Substitutions in a minibinder against an Hsp90 activator homologue

The target is a bacterial Activator of Hsp90 ATPase homologue 1/2-like C-terminal domain-containing protein.

Target sequence: MKDTFRLENQTIYFGTERAISASPQTIWRYLTETDKLKQWFPELEIGELGVNGFWRFILPDFEETMPFTDYAEEKYLGVTWDTGIIYFDLKEQAPHQTLLVFSESLPENFTTPRHKDIAGWSIVLNRLKQVVETPDAAPEKIDFPQIENHYLEKLTNLEN

Starting binder, the first baseline: MSENERELRRAFQEALERAIGREELRRYLGDIWVFLLRYEDGDPPPEEVARRLLEELGIEPGR

A model of the two together, with the target as the first chain:
Amino acid sequence: MKDTFRLENQTIYFGTERAISASPQTIWRYLTETDKLKQWFPELEIGELGVNGFWRFILPDFEETMPFTDYAEEKYLGVTWDTGIIYFDLKEQAPHQTLLVFSESLPENFTTPRHKDIAGWSIVLNRLKQVVETPDAAPEKIDFPQIENHYLEKLTNLEN
Amino acid sequence: MSENERELRRAFQEALERAIGREELRRYLGDIWVFLLRYEDGDPPPEEVARRLLEELGIEPGR
């Protein structure tokens, strides 16, 4: 189990990791190029890159901007997400082996139920690993209720 | 995004907008995104998916 949870001042801090058989440069393209980003998170697009860049959350006839909070090319990306922040930290382990360390802060005023948002990130991070490592493989079947209930239990225990 | 996925999202968004309006749509973006992860292309039909989301959120269907 690589997941971490911490509660501080009513904010949940979630962390998780994925070992990915690719370089940080390759993974970075999946965070910063629209056609690659959409392969694992269909609602997202790149707005602009760089320290003043942002992602866009897109539905037909609707968009929301999520400014970057941190931008270090091929190393780490921080993005505003709901009322919190997500981070992607790309830790090179070998020339084609990267440890992606994902973290998220979820304040008390988060609009989506926090366990559901965390479950969603767990699912799309698995998809990111899959599309980077095996882009032609069929998507694996997801037991969404199991994953959602898992994180509900984790958060419930954390609050006690 | 495939054409099927885009069509599904469009129909889903339109059904929600009819039921709860555009202003309310903003309040549920996270719920929408996470909910859509449960469904694969074209099964069930978009109108049924929208109905299930409204039920899960406790929102009465639109007219």
């Amino acid at each position: 189990m690589k997941d971490t949870f911490r509660l501080e001042n009513q904010t949940i801090y979630f962390g998780t990791e994925r070992a990915i058989s690719a370089s940080p440069q390759t993974i970075w393209r999946y965070l910063t190029e629209t056609d690659k980003l959409k392969q694992w998170f269909p609602e997202l697009e790149i707005g602009e890159l760089g320290v003043n860049g942002f992602w866009r959350f897109i539905l037909p006839d609707f968009e929301e901007t999520m400014p970057f909070t941190d931008y270090a090319e091929e190393k780490y990306l921080g993005v505003t997400w709901d009322t919190g922040i997500i981070y992607f930290d790309l830790k090179e382990q070998a020339p084609h082996q990267t440890l992606l360390v994902f973290s998220e802060s979820l304040p008390e005023n988060f609009t989506t139920p926090r366990h559901k948002d965390i479950a969603g990130w767990s699912i799309v991070l698995n998809r990111l690993k899959q599309v980077v490592e095996t882009p032609d493989a069929a998507p694996e079947k997801i037991d969404f209720p199991q994953i959602e209930n898992h994180y509900l239990e984790k958060l419930t225990n954390l609050e006690n | 995004m495939s054409e099927n996925e885009r069509e599904l999202r469009r129909a889903f968004q339109e059904a929600l907008e009819r039921a709860i309006g555009r202003e309310e749509l903003r309040r549920y973006l996270g719920d929408i995104w996470v909910f859509l992860l449960r469904y694969e292309d074209g099964d069930p039909p978009p109108e049924e998916v929208a109905r299930r989301l409204l039920e899960e959120l406790g929102i009465e269907p639109g007219r």

None of these binders has been made or assayed; structures and outcomes alike are computed.

If L37F+E56K were made, binding would probably be severely compromised. In the baseline, binder L37 on helix 2 rests against target G120, V124 and F144, while binder E56 on helix 3 forms a salt bridge with target K116. The mutant has no reliable modelled pose. A larger ring may crowd the first site, and lysine may repel K116, but the effects cannot be separated. Neither substitution is kept.

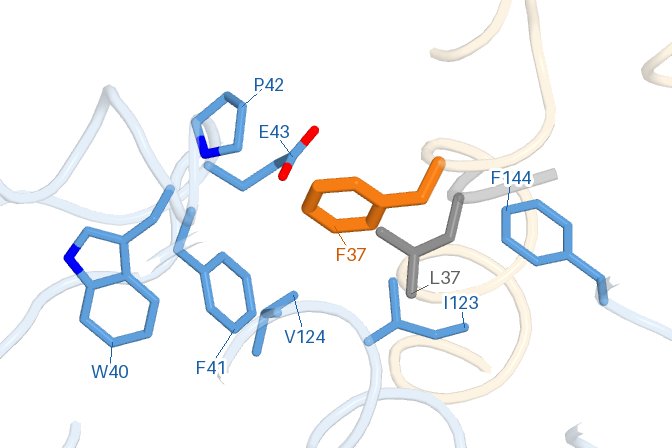
L37F near target I123, V124 and F144, with the old side chain gray, the new one orange and target residues blue. In every panel, a dashed line is a polar contact in that particular model; some don't hold up in repeat predictions, and the text doesn't count them.

Consider G42E, which is predicted to leave binding about the same. Neither glycine nor glutamate at this binder loop position touches the target steadily. Elsewhere, binder E40 gains a salt bridge with target R127, and binder W33 loses contact with target D117. The baseline stands.

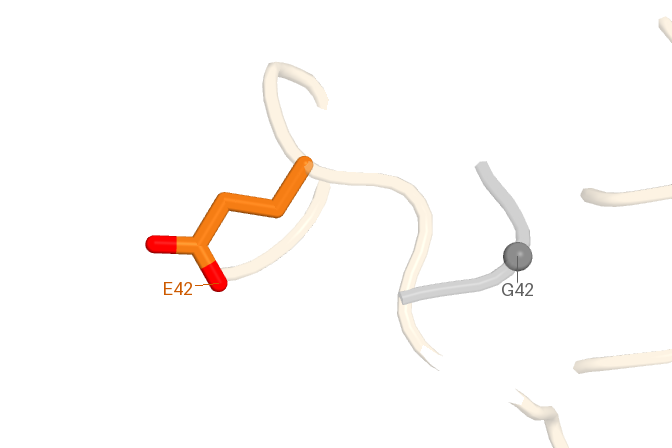
G42E, with the old binder laid onto the new pose and no target residue close enough to draw.

There is reason to expect that R9H makes binding neither stronger nor weaker. Binder R9, on helix 1, touches target P42 and pairs with the charge of target E43. Histidine instead hydrogen-bonds to E43 and lies against it and target L59 and P60, apparently an even trade. R9 stays.

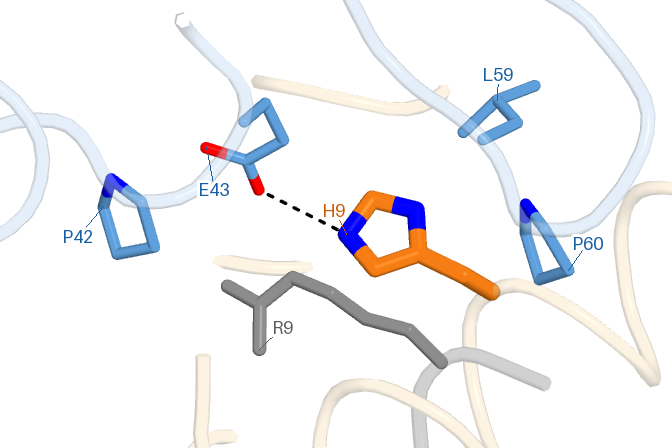
R9H beside target P42, E43, L59 and P60.

R26K+L37D is flagged for a large predicted loss of affinity. Binder R26, on helix 2, lies against target F62 and forms a salt bridge with target E64; the mutant cannot be placed with confidence. Lysine preserves the charge, whereas aspartate brings a carboxylate to the nonpolar patch beneath binder L37. The cost of burying that charge makes L37D the likelier cause, though it is not tried alone. The pair is discarded.

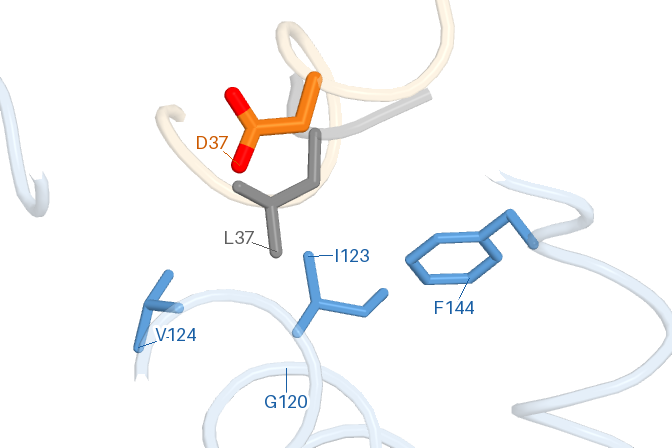
L37D laid onto the earlier design's pose, near target G120, I123, V124 and F144.

If Q13R+G62A were made, binding would probably improve. Binder Q13, on helix 1, rests on target L59 and P60. Arginine keeps the L59 contact, reaches target F62, hydrogen-bonds to the P60 backbone and forms a salt bridge with target D61. Binder loop position 62 has no steady contact before or after, so the long, charged arginine is the more plausible contributor. Both substitutions enter the baseline.

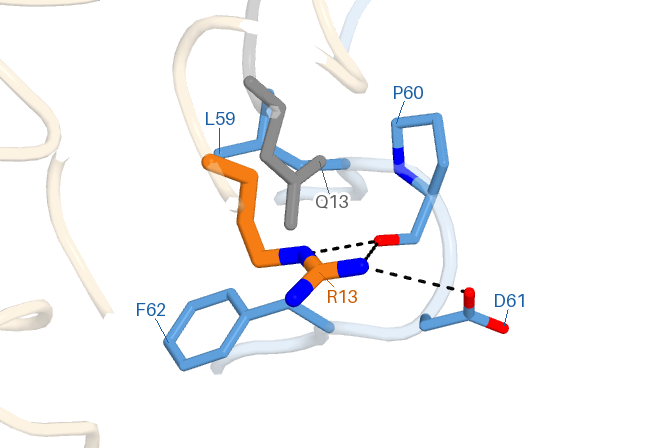
Q13R beside target L59, P60, D61 and F62.

Consider E5Y, which is expected to strengthen binding. Binder E5, on helix 1, has no lasting contact, but tyrosine hydrogen-bonds to target E43. Binder L36 also meets E43, and binder R10 gains a salt bridge with target D61. A neutral hydrogen-bond donor presumably suits this acidic neighborhood better than another carboxylate. Y5 is carried forward.

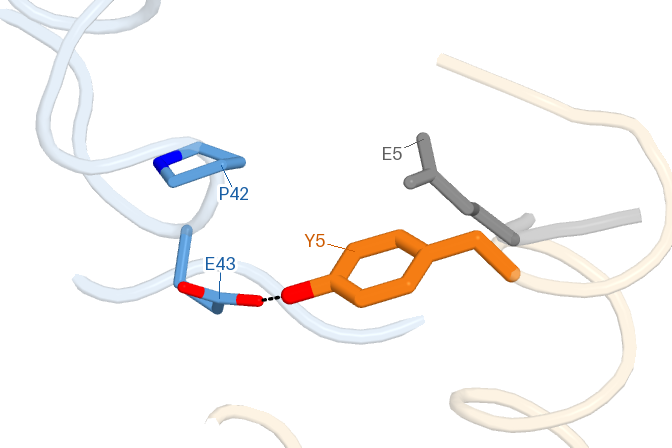
E5Y near target P42 and E43.

There is reason to expect that the reversion R13Q makes binding weaker. Glutamine still touches target L59 and bonds to the backbone of target P60, but gives up target F62 and the salt bridge with target D61. Binder R10 loses its bridge to D61 too. This suggests that charge pairing with the target loop matters in this baseline, which retains R13.

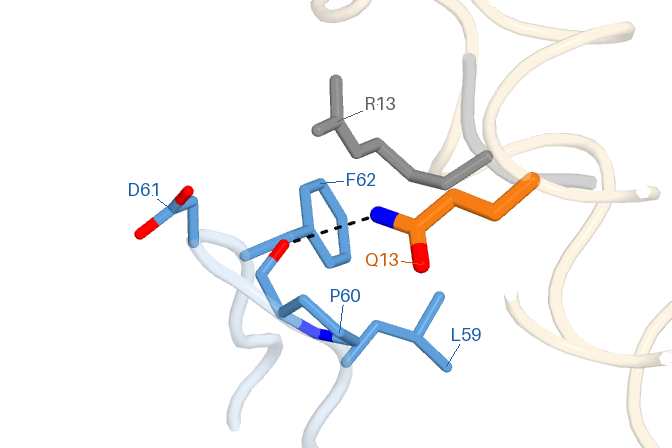
R13Q beside target L59, P60, D61 and F62.

W33R is flagged for a steep fall in predicted affinity. Binder W33, on helix 2, sits among target F41, F57, W81, D117, G120, W121 and V124. With arginine, no dependable pose emerges. This largely aromatic pocket probably needs a broad nonpolar ring and accommodates a charge poorly, even with D117 nearby. W33 remains.

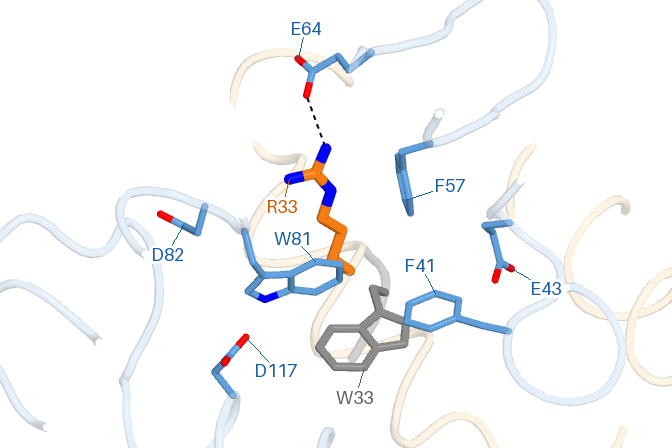
W33R among target residues including F41, F57, W81 and D117.

If R9Q were made, binding would probably be improved. In the current baseline, binder R9 lies against target E43, L59 and P60 without its original salt bridge. Glutamine keeps L59 and P60 and hydrogen-bonds to E43, while binder Y5 settles against E43 and binder L36 leaves it. The shorter amide may fit this site more comfortably. Q9 joins the baseline.

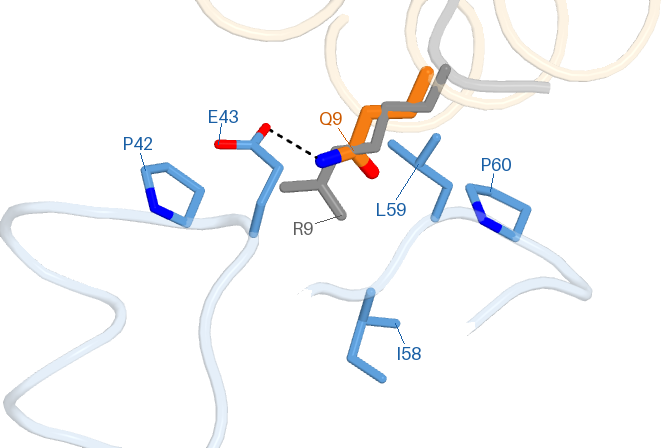
R9Q near target E43, L59 and P60.

Consider R13M+R26D, which is predicted to worsen binding greatly. Methionine touches target L59 and P60 but cannot reproduce the polar bonds of binder R13. Aspartate at binder position 26 loses the salt bridge with target E64 and only grazes target F62. Removing two positive charges and adding a negative one plausibly disfavors this acidic stretch, though each substitution's share is unknown. Both are rejected.

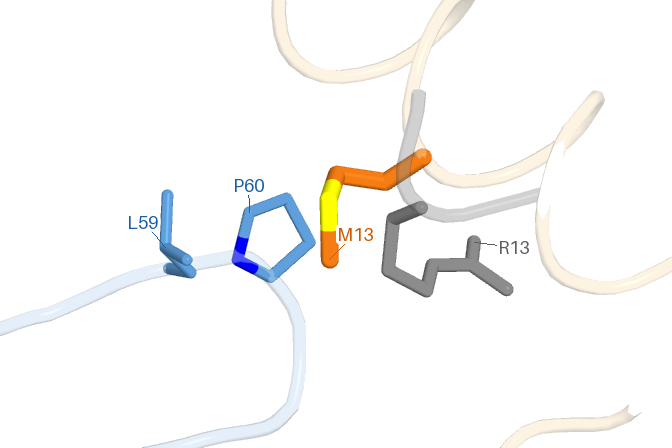
R13M near target L59 and P60, with the old binder laid onto the new pose.

There is reason to expect that R10S+E40K leaves binding much as it is. Serine on helix 1 keeps the contact of binder R10 with target P60 but loses the salt bridge with target D61, perhaps tolerably because binder R13 supplies another. Binder loop position 40 makes no steady contact with either charge. The baseline is unchanged.

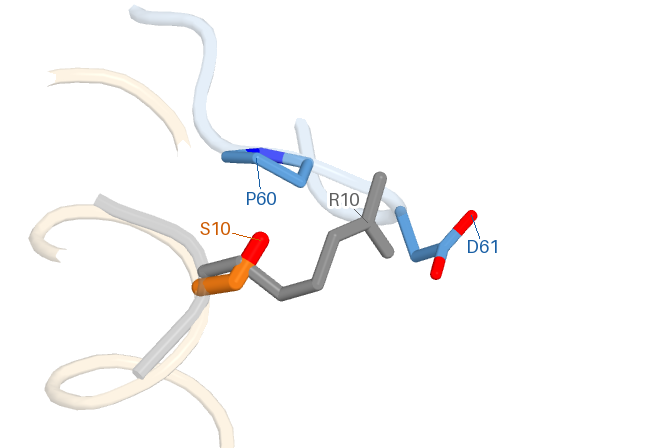
R10S beside target P60 and D61.

D31N is flagged as probably neutral for predicted affinity. Binder D31, on helix 2, only brushes target T111, T112 and P113. Asparagine hydrogen-bonds to the T111 backbone, and its own backbone bonds to T112. The contacts do not explain why these additions bring no benefit. D31 stays.

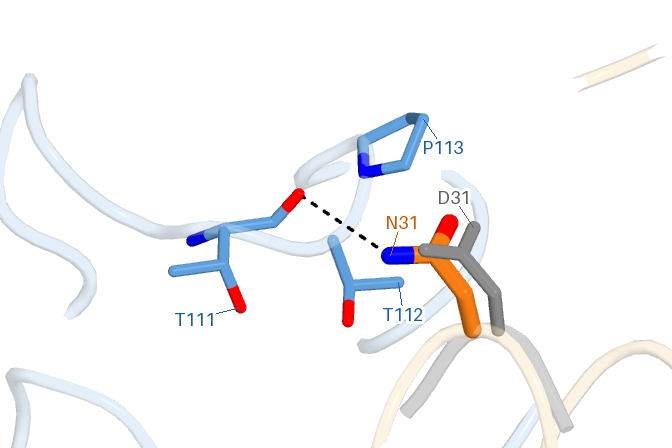
D31N beside target T111, T112 and P113.

If L25M+P44V were made, binding would be expected to improve. Leucine and methionine at binder position 25, on helix 2, both lie against target F62, and binder loop position 44 has no steady contact in either form. Elsewhere, binder L36 regains target E43, and binder E40 pairs with target R127. A subtle change in packing or loop shape is possible, but the contacts single out neither substitution. Both are carried forward.

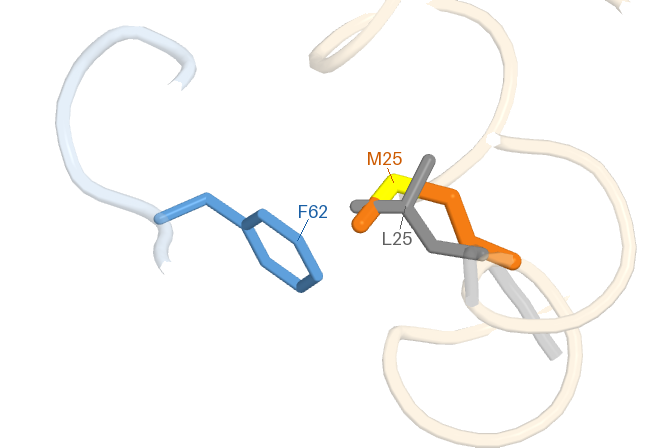
L25M beside target F62.

Consider V34W, which has little effect on modelled binding. Binder V34, on helix 2, touches target K116 and F144. Tryptophan keeps these and extends to target A119, G120 and E148. The site appears to have room for a large side chain without rewarding it, and V34 is retained.

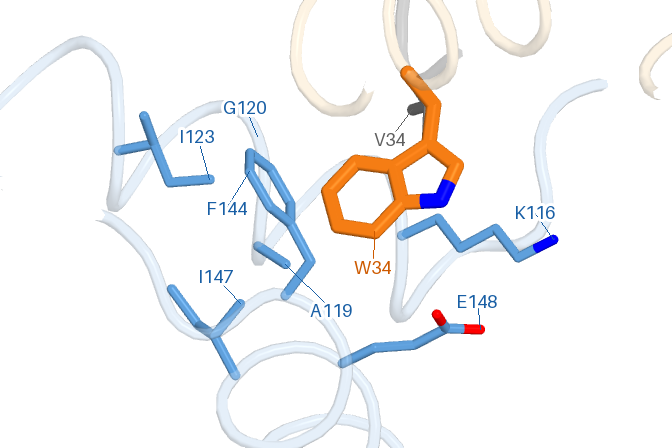
V34W near target K116, A119, G120, F144 and E148.

There is reason to expect that E7A+R13Q makes binding neither stronger nor weaker. Binder position 7, on helix 1, has no steady contact either way. Glutamine at position 13 again loses target F62 and the salt bridge with target D61, but now rests on D61 and bonds to its backbone. That arrangement, E7A or the altered baseline might offset the loss seen with R13Q alone. The pair is not adopted.

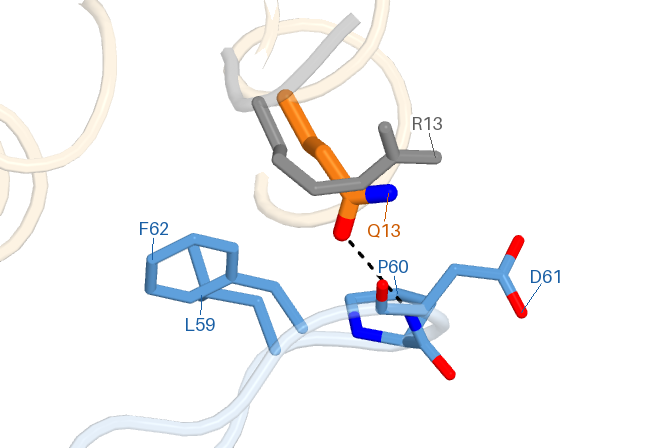
R13Q with target L59, P60, D61 and F62.

The reversion Q9R is flagged for a large loss of computed affinity. Arginine forms a salt bridge with target E43 and bonds to the backbone of target I58, but gives up glutamine's packing against target L59 and P60 and approaches the positive charge of target K38. Binder R10 also loses P60, and binder R13 loses target F62. Repulsion and disturbed packing seem to outweigh the new bonds, so Q9 stays.

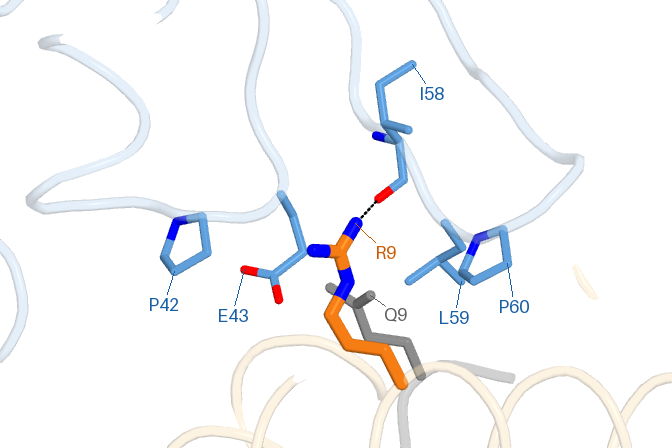
Q9R near target E43, I58, L59 and P60.

The best design carries E5Y+R9Q+Q13R+L25M+P44V+G62A. It is predicted to bind far better than the starting binder, and its interface is modelled with confidence.

Final sequence: MSENYRELQRAFREALERAIGREEMRRYLGDIWVFLLRYEDGDVPPEEVARRLLEELGIEPAR

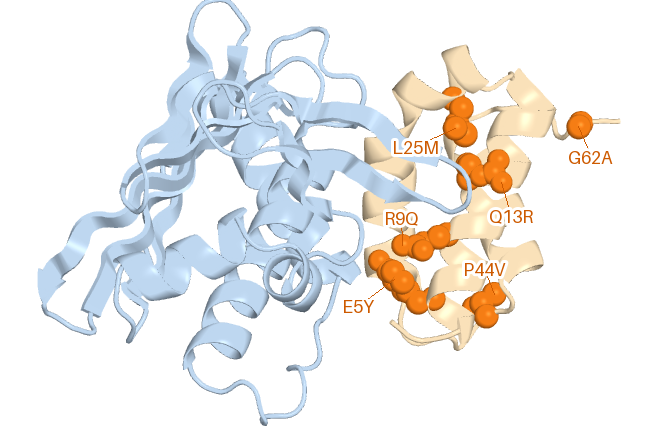
The whole final complex, with the target pale blue, the binder pale orange and side chains that differ from the start as orange spheres.

The predictions favor a binder with a nonpolar center on helix 2: W33 in the target's aromatic pocket, L37 against target G120 and F144, and M25 and L29 against target F62. Around it they favor complementary charges, with binder R13 and R26 facing target D61 and E64, although glutamine at 13 is tolerated in one setting. Binder R38, E40 and E56 pair with target E148, R127 and K116, but no mutant isolates their value. Near target E43, the preference is for neutral hydrogen-bonding side chains, tyrosine at binder position 5 and glutamine at 9.

The predictions disfavor arginine at binder position 33 and, in the improved binder, at 9. Paired substitutions also advise caution about replacing L37, reversing the charge of E56, or removing R13 and R26 together. Extra contacts at binder positions 31 and 34 bring no predicted gain.